Editing an antibody Fv against a DUF2922 protein from Bacillales

The antibody covers one face of a helix in this DUF2922 domain-containing protein from Bacillales, along with the loops at either end and a hydrophobic patch where the helix meets neighbouring strands.

Target sequence: MAKTLELIFTTTAGKDVTLSVDEPRADVTDAELIAGMQAIITHNVFEVEGSPLGTVKGARVVERNIVEYQV

Starting Fv: VH: QVQLVQSGGEVKKPGASVKVSCKASGYRFNILPVSWVRQAPGQGLEWMGWIFRFIGKTNYEQKFQGRVTMTTDTSTGTAYMELRSLTSDDTAVYYCARPKLTEDPKYLGPELGVWGQGTTVTVSS VL: DIQLTQSPDSLAVSLGERATINCKSSQSLYDSVLGVNKLAWYQQKPGQPPKLLIYWASNRASGVPDRFSGSGSGTDFTLTISSLQAEDVAVYYCQQDRSRTYTFGGGTKVDIK

All structures here, and every gain, loss or lack of change in binding, are computed estimates rather than measurements. Numbering runs sequentially along each chain and follows no antibody scheme.

At the start, CDR-H1 lies near target R25 and D27 and the beginning of the helix, which runs from A31 to H43. CDR-H2 covers the hydrophobic patch around target I40, CDR-H3 follows the helix, and the light chain meets its far end. Each trial edits the baseline, meaning the best design so far.

In the first trial, heavy-chain P105E is predicted to improve binding. The proline in CDR-H3 rests against target A31, whereas the glutamate only grazes A31 and E32. Heavy-chain I31 meanwhile moves from target E32 to V28. These contacts do not explain the gain, though a polar side chain may suit this edge of the interface. The edit enters the baseline.

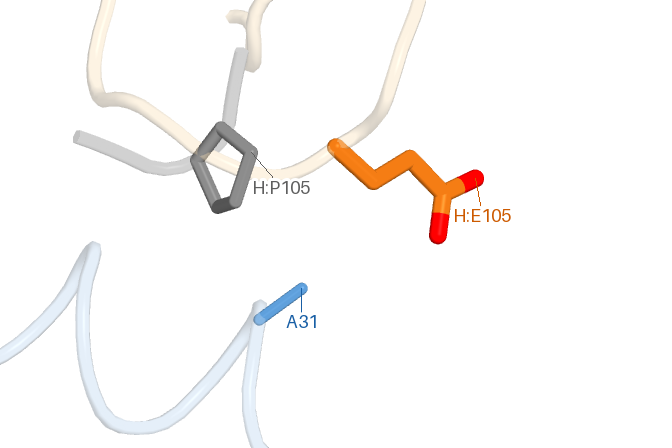
Heavy-chain P105E beside target A31, with the old binder laid onto the new pose, the old side chain gray, the new one orange and the target blue. Here and below, any dashes link polar atoms that lie close in one sampled model; the text counts only contacts that most of the models share.

Heavy-chain F52I ranks far lower. The phenylalanine in CDR-H2 lies against target A39, I40 and H43, and with isoleucine the complex cannot be modelled reliably. A short, branched side chain probably cannot span that stretch of helix as the flat ring does. The phenylalanine stays.

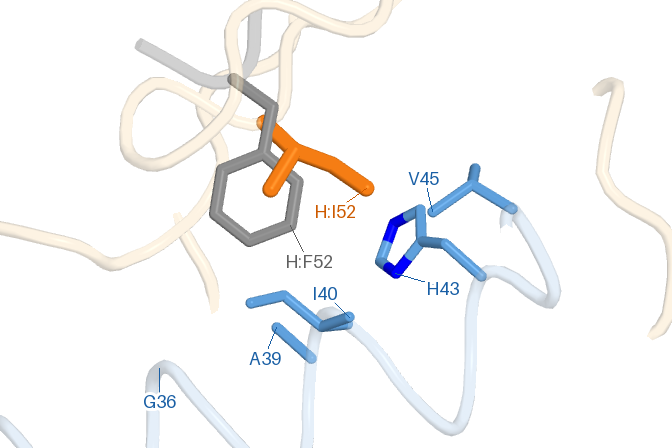
Heavy-chain F52I with target G36, A39, I40, H43 and V45.

With heavy-chain N30D, computed binding goes up. The asparagine in CDR-H1 has no lasting partner, while the aspartate lies against target R25 and forms a salt bridge with it. The two side chains are nearly the same size, so the added charge is the likely cause. This edit is carried forward.

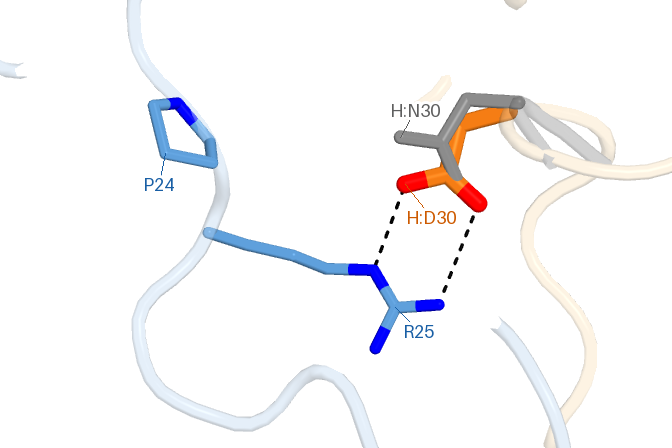
Heavy-chain N30D with target P24 and R25.

The heavy-chain R28W variant is expected to be a weaker binder. The arginine in CDR-H1 forms a salt bridge with target D27, despite sitting close to the like charge of R25. Tryptophan reaches target L5, V21, P24, R25, V28 and L33, and makes a backbone hydrogen bond to E32. However, the D27 bridge is gone, as is the one from heavy-chain D30 to target R25. The broader packing apparently does not repay those losses, and the arginine is kept.

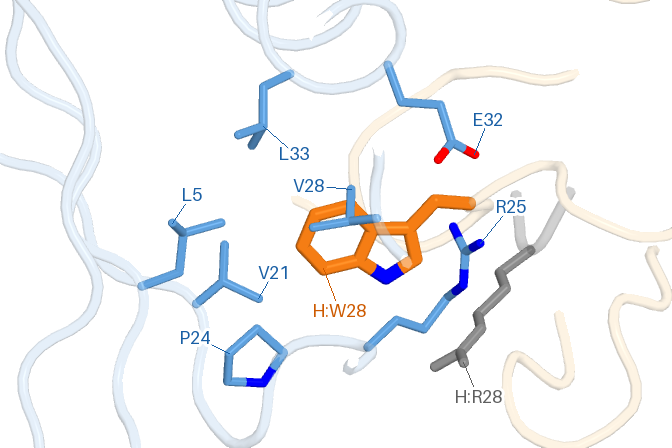
Heavy-chain R28W among target L5, V21, P24, R25, V28, E32 and L33, with the old binder laid onto the new pose.

Light-chain Y102N leaves computed binding about the same. The tyrosine in CDR-L3 hydrogen-bonds to target H43, and the shorter asparagine holds no steady contact. Heavy-chain E111 picks up a hydrogen bond to that histidine, which may compensate, along with new packing at target N44 and V45. The baseline keeps its tyrosine.

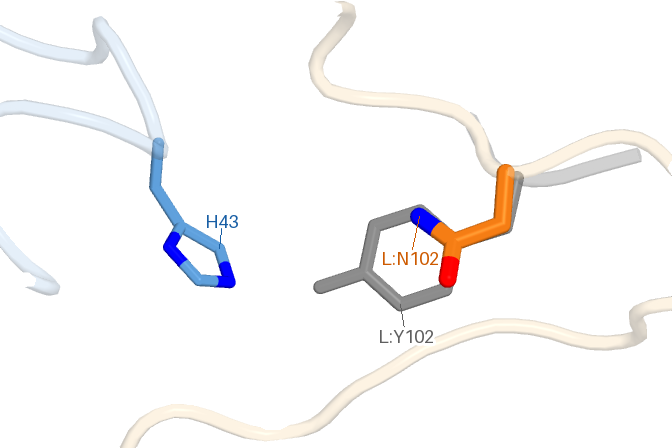
Light-chain Y102N with target H43.

Heavy-chain D30S is predicted to impair binding severely. Serine gives up both the packing and the salt bridge with target R25, and heavy-chain F54 loses touch with target L5 and G36. New contacts elsewhere evidently do not make up for this. Since neither asparagine nor serine engages R25, the position seems to need a negative charge, and the aspartate stays.

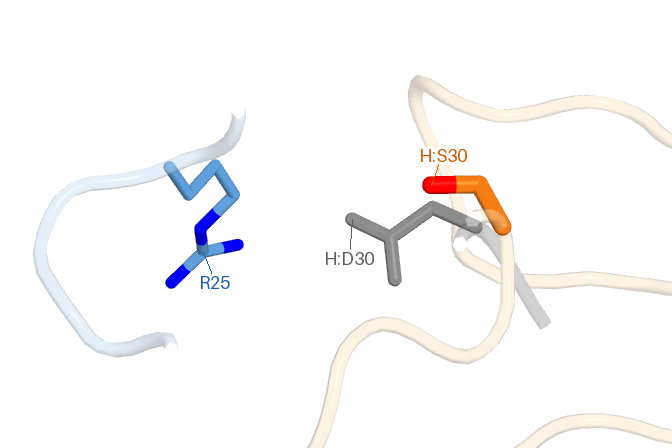
Heavy-chain D30S with target R25.

Computed binding goes down sharply with heavy-chain I55P. The isoleucine in CDR-H2 nestles against target I40 and F46, whereas proline only brushes F46, and the antibody shifts on the target. Proline offers less hydrophobic reach and restricts the backbone, and either could unseat the loop. The edit is dropped.

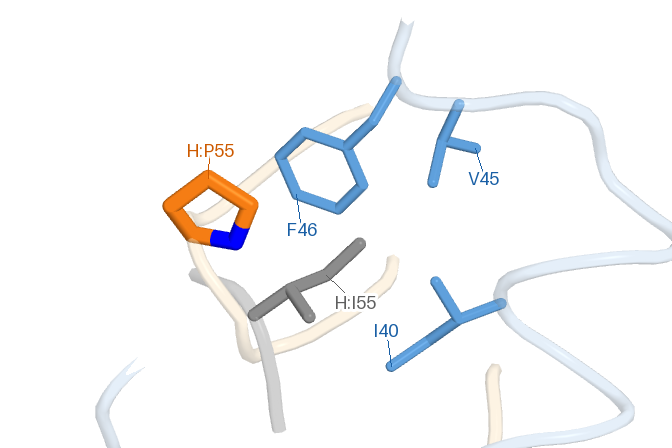
Heavy-chain I55P with target I40, V45 and F46.

Next door, heavy-chain F54I ranks far lower. The ring reaches between helix and strands to touch target L5, L7, V21, G36 and I40. Isoleucine retains only V21 and I40. Hydrophobic character alone therefore seems insufficient without the length and shape to fill this recess, and the baseline is unchanged.

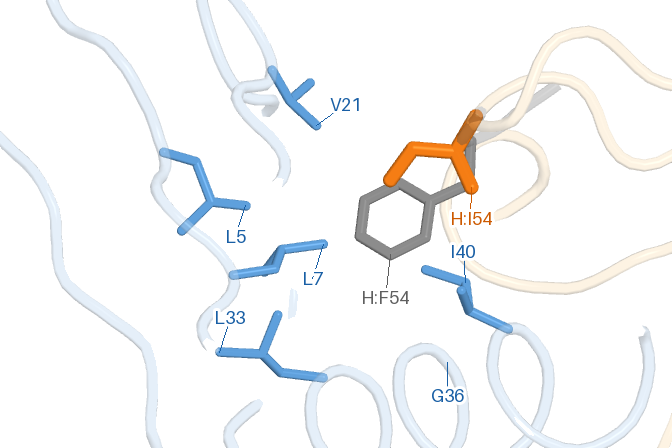
Heavy-chain F54I with target L5, L7, V21, L33, G36 and I40.

Heavy-chain Y107N ranks about level with the baseline. The tyrosine in CDR-H3 leans on target Q38, and asparagine hydrogen-bonds to it instead. Glutamine offers both a methylene stem and a polar tip, so the exchange may be roughly even. The tyrosine is retained.

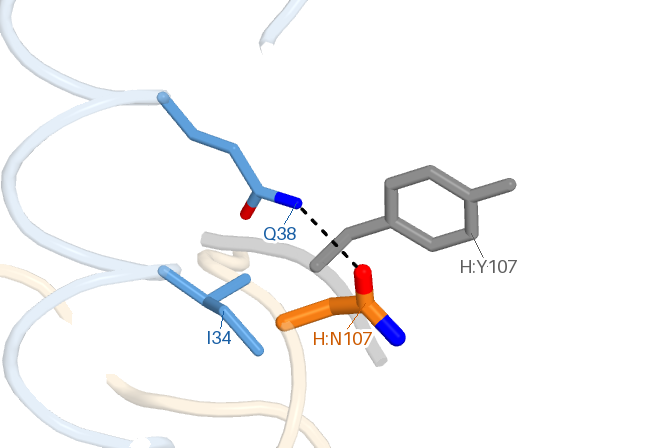
Heavy-chain Y107N with target I34 and Q38.

Light-chain R100Y is expected to give a weaker binder. The arginine in CDR-L3 lies along target H43, while tyrosine makes only glancing contact with H43 and N44. Light-chain L34 also loses target T42. A flexible, positive side chain plausibly fits the C-terminal end of a helix better than a rigid ring does, and the arginine remains.

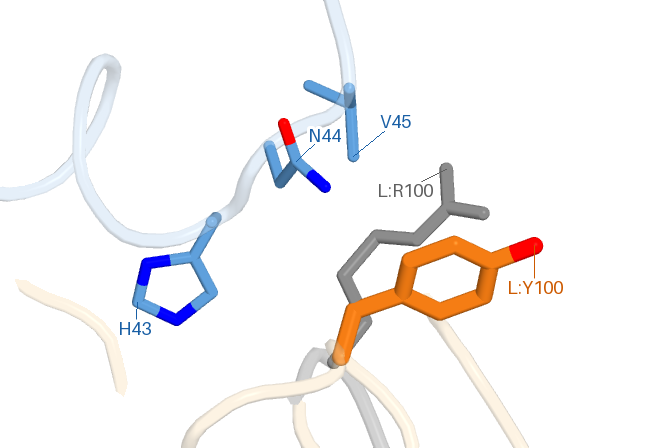
Light-chain R100Y with target H43, N44 and V45.

With heavy-chain R28V, computed binding goes down steeply. Valine touches only target V28, in place of the arginine's contacts with R25 and D27. The pose shifts, and heavy-chain D30 again loses its salt bridge to target R25. Both a large and a small hydrophobic replacement thus break the same charge pairs, suggesting that the arginine helps hold CDR-H1 in register. The edit is discarded.

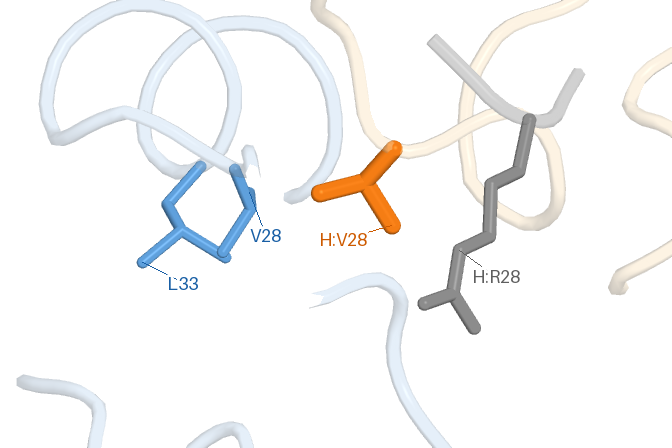
Heavy-chain R28V with target V28 and L33, with the old binder laid onto the new pose.

Heavy-chain P110A ranks higher. Neither residue at this CDR-H3 position has a persistent target contact, so the effect is presumably indirect. Heavy-chain P33 gains target H43, and heavy-chain W50 and K57 gain target V45. In exchange, heavy-chain I31 loosens from target V28 and E32, and heavy-chain L108 loses a backbone hydrogen bond to target Q38. Removing the proline may let the antibody settle more closely around the far end of the helix. The alanine joins the baseline.

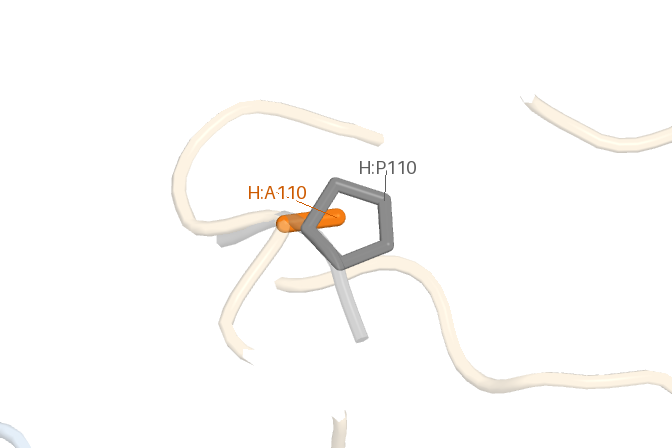
Heavy-chain P110A, with no target residue near enough to be drawn.

Heavy-chain T102P is predicted to impair binding. The threonine in CDR-H3 has no stable contact, and proline adds packing against target A31 and A35. But heavy-chain Y107 loses target A35 and A39, and heavy-chain E111 loses its hydrogen bond to target H43. Stiffening the backbone here probably displaces the rest of the loop. The threonine stays.

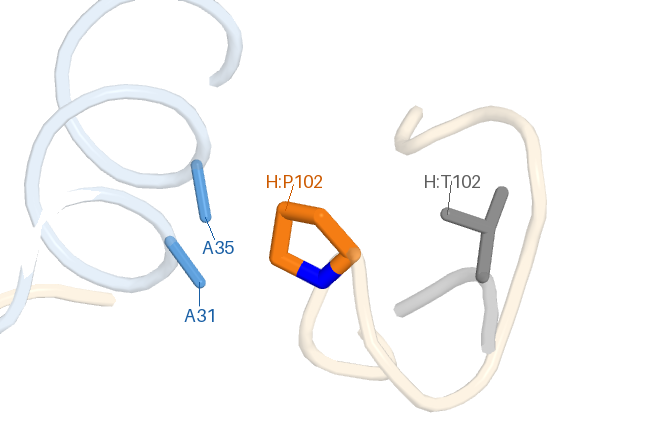
Heavy-chain T102P with target A31 and A35, with the old binder laid onto the new pose.

Heavy-chain I31V ranks lower. The isoleucine in CDR-H1 skims target R25, V28, E32 and G36, while valine, one carbon smaller, settles against E32. The contacts give no clear explanation, although the longer side chain may fill the space better. The edit is not kept.

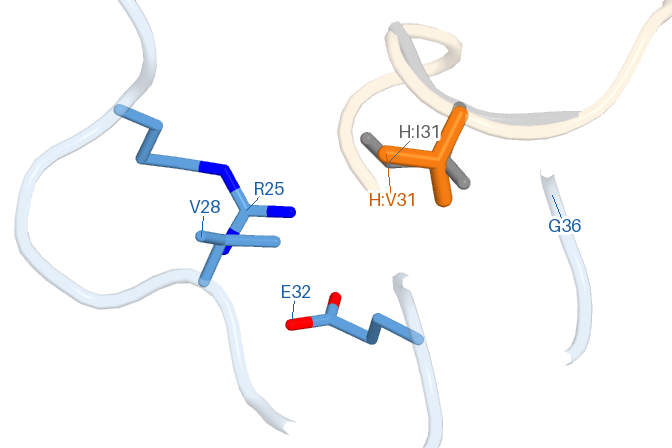
Heavy-chain I31V with target R25, V28, E32 and G36.

Computed binding goes down with heavy-chain E105W. Glutamate only grazes target A31 and A35, whereas tryptophan presses against A31 and E32, and the hydrogen bond from heavy-chain E111 to target H43 disappears. Proline and tryptophan each make closer contact here yet rank below glutamate, which suggests that nonpolar packing at the start of the helix is of little use to this position. The glutamate stays.

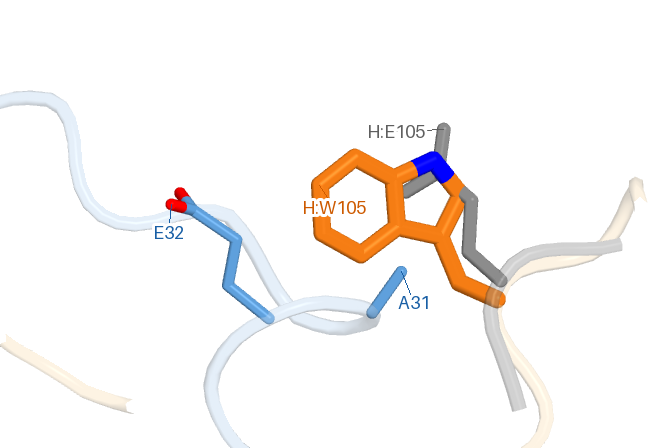
Heavy-chain E105W with target A31 and E32.

The heavy-chain P33A variant is expected to be a much weaker binder. Both proline and alanine at this CDR-H1 position touch target H43, and the only contact lost is between heavy-chain L32 and target A35. That hardly accounts for so large a drop, so the proline may matter mainly by shaping the loop. It is retained.

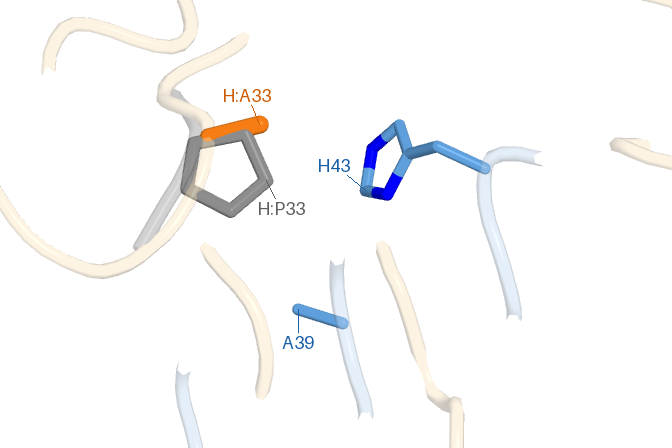
Heavy-chain P33A with target A39 and H43.

The best design overall carries heavy-chain N30D/P105E/P110A. It ranks far higher than the starting Fv, and its interface is predicted with moderate confidence.

Final Fv: VH: QVQLVQSGGEVKKPGASVKVSCKASGYRFDILPVSWVRQAPGQGLEWMGWIFRFIGKTNYEQKFQGRVTMTTDTSTGTAYMELRSLTSDDTAVYYCARPKLTEDEKYLGAELGVWGQGTTVTVSS VL: DIQLTQSPDSLAVSLGERATINCKSSQSLYDSVLGVNKLAWYQQKPGQPPKLLIYWASNRASGVPDRFSGSGSGTDFTLTISSLQAEDVAVYYCQQDRSRTYTFGGGTKVDIK

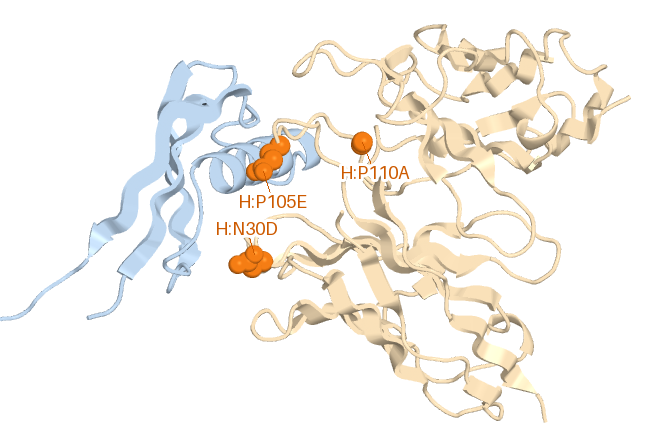
The whole final complex, with the target pale blue, the antibody pale orange and the side chains that differ from the start as orange spheres.

Against this target, the predictions favor a hydrophobic centre supplied by CDR-H2: aromatic rings at heavy-chain 52 and 54, covering the helix and the recess beside it, and isoleucine at heavy-chain 55 against target I40 and F46. At the loop before the helix they favor complementary charges, with heavy-chain R28 facing target D27 and heavy-chain D30 facing target R25. Heavy-chain I31 and P33 are preferred to smaller replacements, and light-chain R100 to a tyrosine. CDR-H3 does best with glutamate at heavy-chain 105 and alanine at 110, while heavy-chain 107 and light-chain 102 each tolerate asparagine in the baseline where it is tried.

The predictions disfavor shrinking the central rings, breaking the charge pairs, or introducing proline at heavy-chain 55 or 102. They also disfavor tryptophan at heavy-chain 28 or 105, where the extra packing comes with the loss of salt bridges or a hydrogen bond.